The nanobody covers a mostly helical face of the anti-sigma factor antagonist from Pseudonocardia. A tryptophan lies in the middle of this surface, with a cluster of charged side chains to one side and a short loop to the other. All structures and binding effects described here are computed, and none has been measured.

Target sequence: MHDPDTHSLRQDDPAPLRLDVDDRPDALVLVVGGEIDNTTVDSLREAMDRAVADLGDRHLVLDLAHVEFFGSAGIAVLVEALSGVWATAGAQQPFRIVVDDTRPVLRPIQVSGLESHLRLYSDLADALSGT

Starting nanobody: QVQLVESGGSLVQPGGSLRLSCAASGRDFSILVMGWFRQAPGKEREFVAAIVWISDRINYADSAKGRFTLSRDNTKNTVYLQMNSLKPDDTAVYYCAAIALVIRGGSRRVEEYWGQGTQVTVSS

Predicted complex (target, then binder):
């Protein structure tokens, strides 16, 4: 009970990642909360893969407004999503991303150079309307 | 500026195989995504396959799955498309494409680049 090494080696209870899919006629919204890191990213990657595969001619909206940590694993998923948009056969619009600028998501996107290829919105309503 | 140069396009018989290559060259860039599109006469350009450089994840179009294999050589910034069981419907100009991180005027930017294309013709 006193050995923190044993407790610190436990990776069976990672910080929660919350994923919800809002399947709308004109958009598919993937709502993400919690932490995006090396231990949670596979779940996000799988959800993104399904979203891109099911997208059709709808807009994909990735709602990151409730993300509490966004590391390099998150950037890799965004790069993979750009490749997936290529794969949707004529879907020429970039996917739309909701960020809250008080959360730790916007700066990593800016530093990575991806901002010019991403459509960023401050809330979901704007992302859904495209304005 | 990044340049993409395709090679390997040729005339082949139905059922044949062909390997395309595309090399990226330039200054101050890193590949993020690299892959292939194709355009048949009178049709819109369509996706074939692409690889995400950092993760090695590959996306294939449905028309390519099971017949085409995308691979890369990281040391040469090069992708290869091995095309097997070729059909007349695969006849097209094949374009290499990349999404790359570039440094331009001290700024980091993500830009999209296209090759000039290589002709693949599948005919008896």
């Amino acid at each position: 009970m006193h050995d923190p090494d044993t407790h610190s080696l436990r990776q069976d209870d990672p910080a929660p990642l919350r994923l919800d899919v809002d399947d709308r006629p004109d958009a598919l919204v993937l709502v993400v909360g919690g932490e995006i890191d090396n231990t949670t990213v596979d779940s996000l990657r799988e959800a993104m893969d399904r979203a891109v595969a099911d997208l059709g001619d709808r807009h994909l909206v990735l709602d990151l407004a409730h993300v509490e940590f966004f590391g390099s694993a998150g950037i890799a998923v965004l790069v993979e999503a750009l490749s997936g948009v290529w794969a949707t056969a004529g879907a020429q619009q970039p996917f739309r991303i909701v960020v809250d600028d008080t959360r730790p998501v916007l700066r990593p996107i800016q530093v990575s150079g991806l901002e010019s290829h991403l459509r960023l919105y401050s809330d979901l309503a704007d992302a859904l309307s495209g304005t | 500026q990044v340049q993409l140069v395709e090679s390997g396009g040729s005339l082949v018989q139905p059922g044949g195989s062909l390997r395309l290559s595309c090399a990226a060259s330039g200054r101050d860039f890193s590949i993020l995504v690299m892959g292939w599109f194709r355009q048949a006469p009178g049709k819109e350009r369509e996706f074939v396959a692409a690889i995400v450089w950092i993760s090695d994840r590959i996306n294939y179009a449905d028309s390519a799955k099971g017949r085409f294999t995308l691979s890369r050589d990281n040391t040469k910034n090069t992708v290869y498309l091995q095309m097997n069981s070729l059909k007349p419907d695969d006849t097209a100009v094949y374009y290499c494409a990349a999404i790359a991180l570039v440094i331009r005027g001290g700024s980091r930017r993500v830009e999209e680049y296209w090759g000039q294309g290589t002709q693949v013709t599948v005919s008896s």

Residues are numbered sequentially along each chain, not by an antibody scheme. In the starting model, the target's Trp86 is surrounded by the binder's Val33 in CDR1, Phe37 and Phe47 in the framework, Ala50 in CDR2, and Ala97, Ile99 and Glu112 in CDR3. The binder's Val52, Ser55 and Arg57, all in CDR2, meet the target's Glu80, while its Asn59 hydrogen-bonds to the target's Ser83. CDR3 also reaches the stretch of target from Val111 to His117. Each step alters the working design, meaning the best one so far, and is compared with it.

Step 1 makes the substitution Val110→Phe in CDR3, and predicted affinity falls. The valine rests against the target's Gly113, Leu114 and His117, and its backbone forms a hydrogen bond to His117. With phenylalanine the complex cannot be modelled reliably, so the ring's contacts are unknown. One plausible reading is that the binder's main chain runs too close to the target loop to leave room for an aromatic ring. Valine stays.

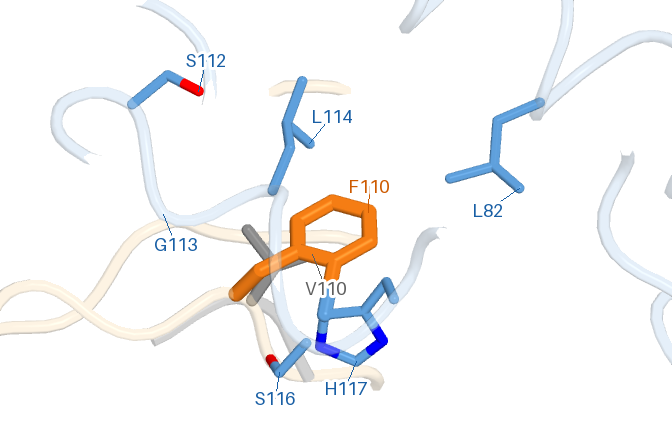
Val110→Phe near the target's Gly113, Leu114 and His117, with the old side chain in gray, the new one in orange and target residues in blue. Dashes in these pictures mark polar contacts in a single prediction; only those that persist from model to model count as bonds in the text.

Step 2 tries Arg57→Gln in CDR2, which is expected to hurt binding. The arginine forms salt bridges with the target's Asp49 and Glu80, although it also sits close to the like charge of the target's Arg45. Glutamine would remove that repulsion, but it is shorter and cannot form a salt bridge, and the variant has no dependable placement on the target. The attraction to the acids seems to be worth more than the repulsion costs, and arginine is retained.

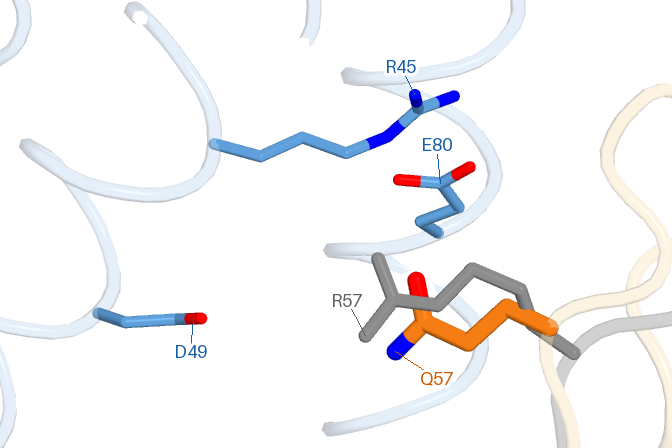
Arg57→Gln beside the target's Arg45, Asp49 and Glu80.

Step 3 combines Gly35→Ile in CDR1 with Arg108→Lys in CDR3, and the pair underperforms in silico. Gly35 has no lasting contact with the target, whereas Arg108 donates a hydrogen bond to the backbone of the target's Val111. The binding mode of the variant is uncertain. Isoleucine could crowd the neighbouring binder residues that surround the target's Trp86, or lysine could be a poorer partner for that backbone. The two effects cannot be separated, and neither substitution is kept.

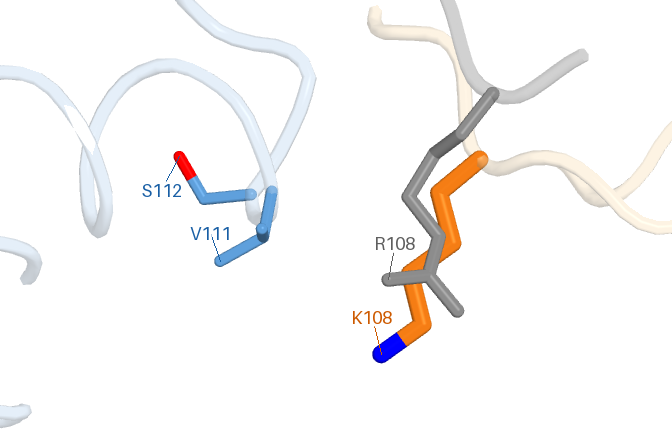
Arg108→Lys near the target's Val111 and Ser112.

With Val52→Phe in step 4, predicted affinity falls. This CDR2 valine lies against the target's Glu80, the same residue that the binder's Ser55 and Arg57 engage. No trustworthy arrangement emerges for the phenylalanine variant. A large ring here may get in the way of those polar interactions, and the working design keeps the compact valine.

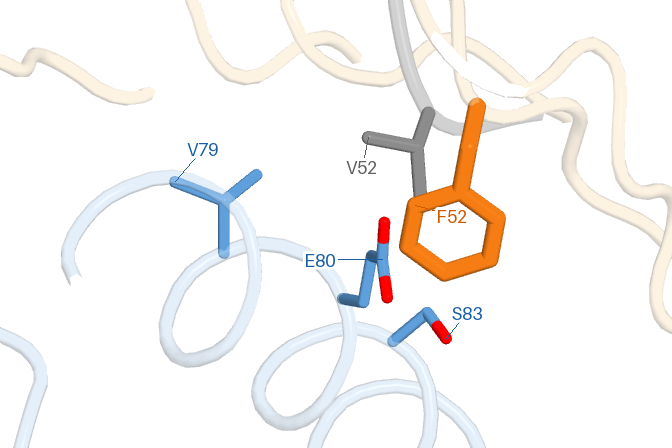
Val52→Phe alongside the target's Val79, Glu80 and Ser83.

Step 5 introduces Ser55→Arg in CDR2 and is expected to hurt. Serine hydrogen-bonds to the target's Glu80. Arginine might in principle pair with that acid, but the modelling does not settle on a convincing complex. The site may suit a short, neutral donor better than a long cation, given that the binder's Arg57 and the target's Arg45 already put positive charge nearby. The substitution is dropped.

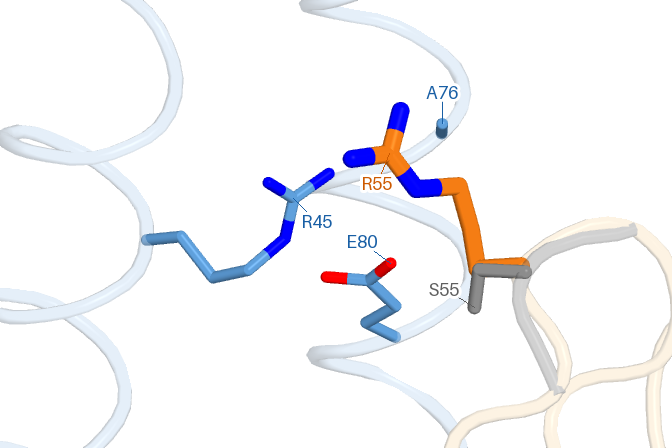
Ser55→Arg, with the variant laid onto the earlier design's pose, near the target's Arg45, Ala76 and Glu80.

Step 6 pairs Ala97→Lys with Ile99→Leu, both in CDR3, and predicted affinity rises sharply. Both positions touch the target's Trp86 before and after the change, while the binder's Glu112 loses its contact with that ring. Lysine can lay a long aliphatic chain along an indole and bring its charge near the aromatic face. Leucine branches farther from the backbone than isoleucine and may fit the ring more comfortably. These are inferences, since the contact partners alone do not explain so large a gain, and neither substitution can be credited separately. Both enter the working design.

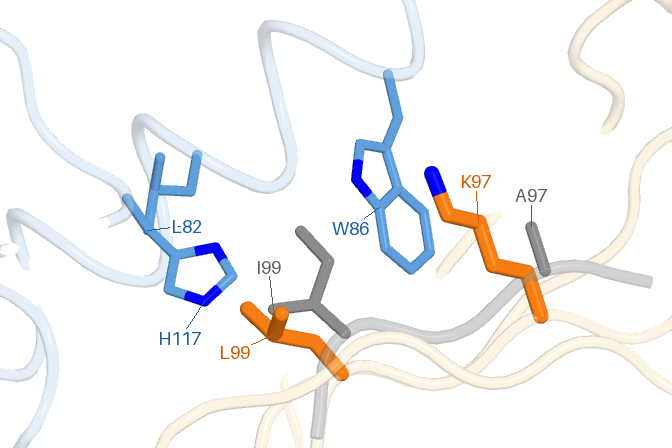
Ala97→Lys and Ile99→Leu around the target's Leu82, Trp86 and His117.

In step 7, Arg109→Thr in CDR3 leaves predicted affinity essentially unchanged. The arginine only grazes the target's Gly113, and threonine makes no persistent contact. Losing both length and charge with so little effect suggests that this side chain contributes little to the interface. With nothing gained, the working design keeps Arg109.

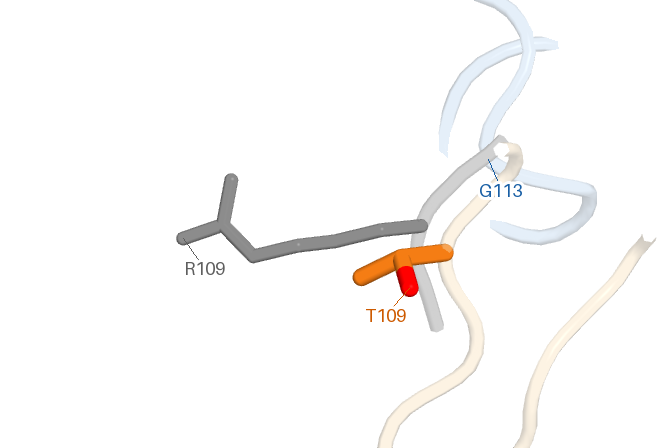
Arg109→Thr near the target's Gly113.

Step 8, Val110→Leu, underperforms by a wide margin in silico. Leucine still touches the target's Leu114 and His117 and preserves the backbone hydrogen bond to His117, but the contact with Gly113 is gone. The longer side chain may hold CDR3 away from that part of the loop. Together with the phenylalanine result, this suggests that extra hydrophobic bulk is unwelcome at position 110, and valine remains in place.

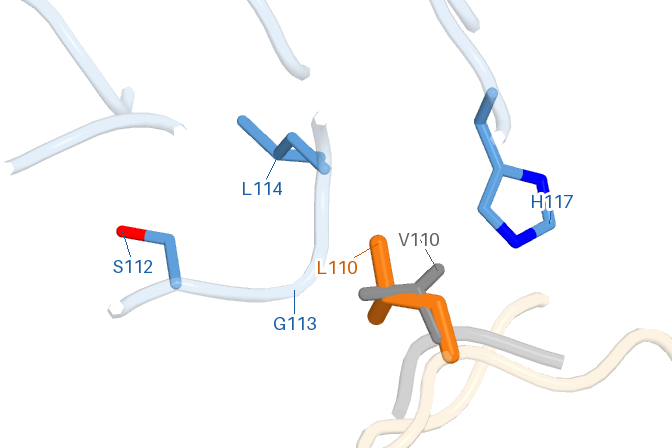
Val110→Leu against the target's Ser112, Gly113, Leu114 and His117.

Step 9 makes the substitution Ser55→Asn, which is expected to help binding. Like serine, asparagine hydrogen-bonds to the target's Glu80, so the improvement does not come from a new partner. Its amide reaches a little farther than the serine hydroxyl and may meet the carboxylate at a better angle, without the length or charge of arginine. Asn55 joins Lys97 and Leu99 in the working design.

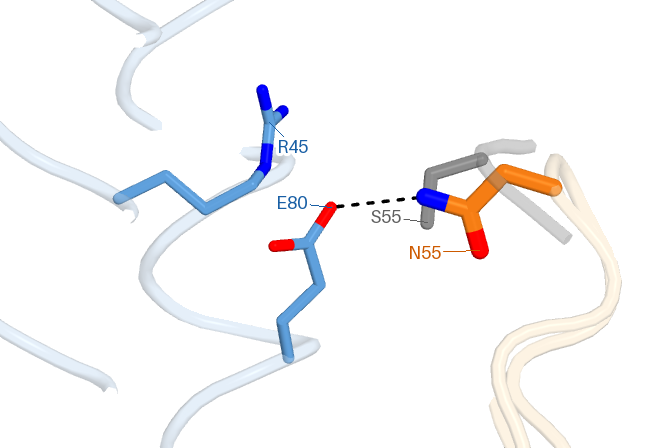
Ser55→Asn beside the target's Arg45 and Glu80.

Step 10 changes that residue with Asn55→Asp, and predicted affinity falls steeply. The amide's hydrogen bond to the target's Glu80 gives way to a complex too uncertain to interpret. Aspartate is almost the same shape as asparagine, but its side chain normally cannot donate a hydrogen bond and would set one negative charge against another. The comparison points to donor chemistry and charge as important here, and asparagine is kept.

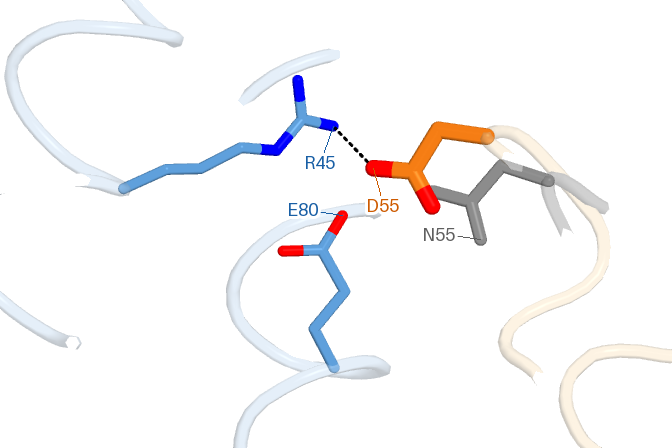
Asn55→Asp next to the target's Arg45 and Glu80.

Ala50→Pro, in step 11, is expected to hurt a great deal. The alanine, at the base of CDR2, forms part of the wall around the target's Trp86, and the proline variant cannot be placed with any assurance. Proline lacks a backbone NH and restricts the main chain, so it probably distorts the strand that supports both this wall and the rest of CDR2. Alanine stays.

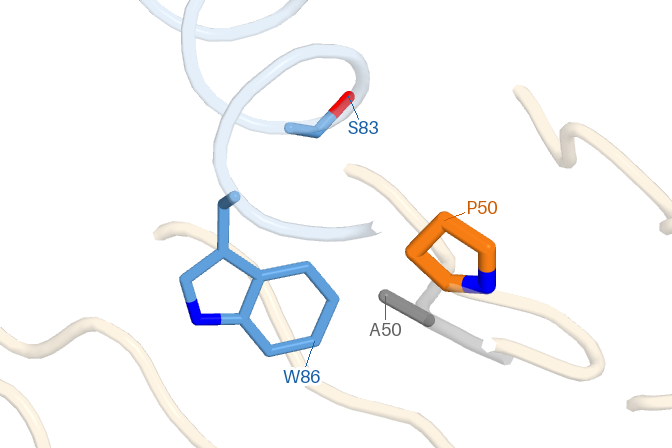
Ala50→Pro near the target's Ser83 and Trp86.

Step 12 tests Leu32→Arg in CDR1, and the variant underperforms in silico. Leucine just brushes the target's Val79, and arginine has similarly faint contact with Val79 and with the target's Ser112. Such marginal contacts do not account for the loss, though the new charge finds no acidic partner to offset any cost of bringing it to the interface. Leu32 is retained.

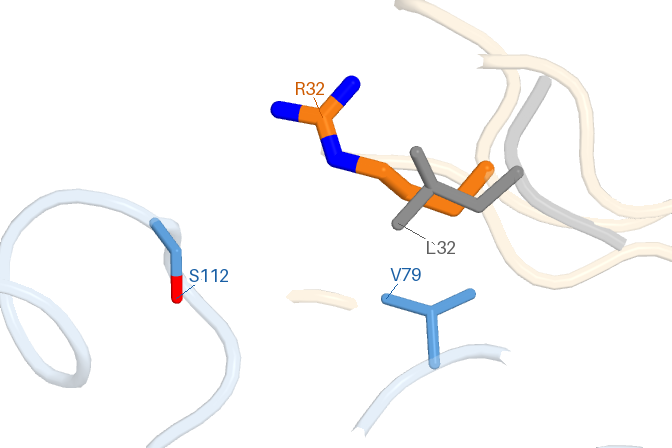
Leu32→Arg near the target's Val79 and Ser112.

At step 13, Arg57→Trp makes predicted affinity fall a long way. Tryptophan still leans on the target's Glu80 and removes the like-charge encounter with Arg45, but the salt bridges to Asp49 and Glu80 disappear. Neither a polar amide nor a large aromatic ring has made up for the arginine, which suggests that its positive charge is what this acidic patch rewards. The working design keeps Arg57.

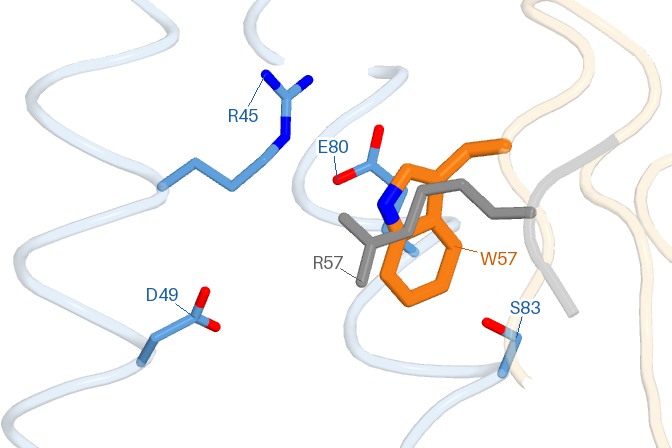
Arg57→Trp among the target's Arg45, Asp49, Glu80 and Ser83.

Step 14 applies Asn55→Thr and Val110→Pro together, and they underperform heavily in silico. Threonine maintains the hydrogen bond to the target's Glu80, and the binder's Ile54 gains a contact with the target's Ala76. In the working design as now modelled, the backbone of Val110 hydrogen-bonds to the target's Ser116 and to the backbone of Gly113. Proline still lies against Gly113, Leu114 and His117 but loses those bonds. Its missing NH makes it the natural suspect, although a share of the loss could belong to threonine. Both substitutions are discarded.

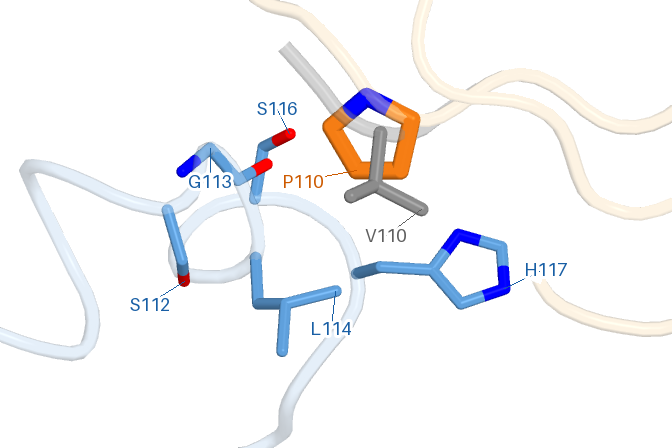
Val110→Pro against the target's Gly113, Leu114, Ser116 and His117.

Step 15 brings Leu99→Phe, and a large fall in predicted affinity follows. Leucine by now touches both Trp86 and His117 on the target. Phenylalanine keeps these contacts and also reaches Leu82, so touching more of the target is no guarantee of a better design. The rigid ring may overfill a space that a mid-sized aliphatic side chain fits well. Leu99 remains.

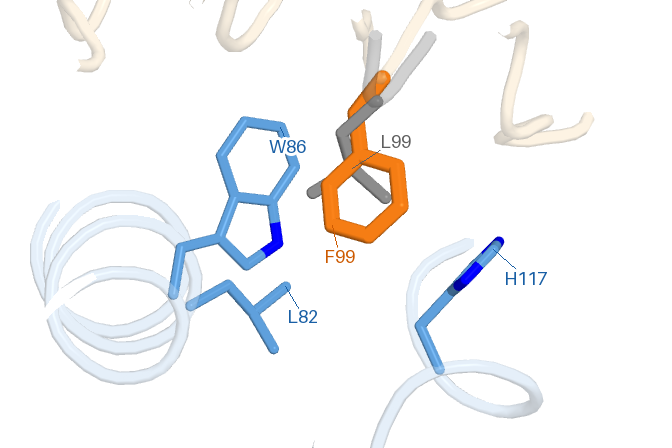
Leu99→Phe among the target's Leu82, Trp86 and His117.

Step 16 makes the substitution Val110→Ala, and predicted affinity rises. Alanine preserves the backbone hydrogen bonds to the target's Gly113 and Ser116 and still touches Leu114, while giving up valine's packing against Gly113 and His117. The binder's Leu101 now contacts Gly113. A smaller side chain may let CDR3 settle more snugly against the loop, a reading consistent with the losses for phenylalanine and leucine and with the proline variant's missing bonds. Ala110 is carried forward.

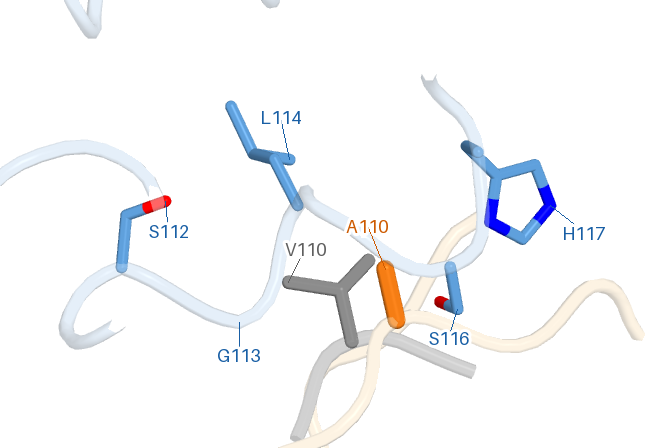
Val110→Ala beside the target's Gly113, Leu114, Ser116 and His117.

The best design overall carries Ser55→Asn, Ala97→Lys, Ile99→Leu and Val110→Ala. It far outperforms the starting nanobody in silico, and its interface is modelled with confidence.

Final nanobody: QVQLVESGGSLVQPGGSLRLSCAASGRDFSILVMGWFRQAPGKEREFVAAIVWINDRINYADSAKGRFTLSRDNTKNTVYLQMNSLKPDDTAVYYCKALALVIRGGSRRAEEYWGQGTQVTVSS

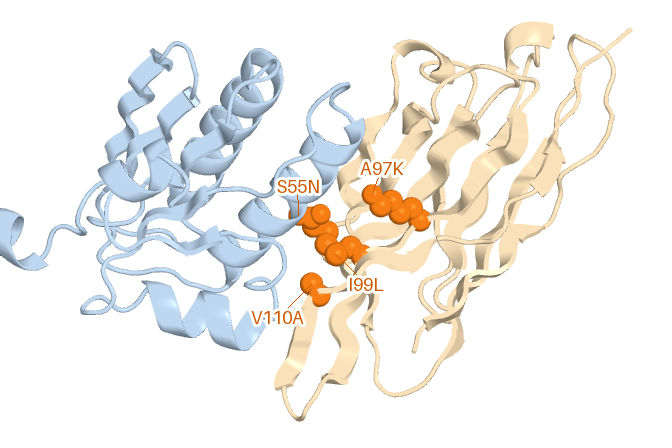
The whole final complex, with the target in pale blue, the binder in pale orange and the side chains that differ from the start as orange spheres.

The predictions favor a binder that closely encloses the target's Trp86. The binder's Val33, Phe37, Phe47 and Ala50 supply a nonpolar surround, completed by Lys97 and Leu99, which are supported only as a pair. Proline at 50 and phenylalanine at 99 are both strongly disfavored.

On the charged side, the predictions favor arginine at binder position 57 to pair with the target's Asp49 and Glu80, a compact valine at 52, and a short, neutral donor at 55, with asparagine the best of those tried. The binder's Asn59 holds its hydrogen bond to the target's Ser83, though no step tests it. The changes to avoid are removing the charge at 57, placing aspartate or arginine at 55, and putting a bulky ring at 52.

Along the target loop from Gly113 to His117, the predictions favor a small residue at binder position 110 whose backbone is free to hydrogen-bond. Alanine serves best, larger hydrophobic side chains do worse, and proline is suspect. At the margins, position 109 tolerates threonine without benefit, and arginine at 32 is best avoided.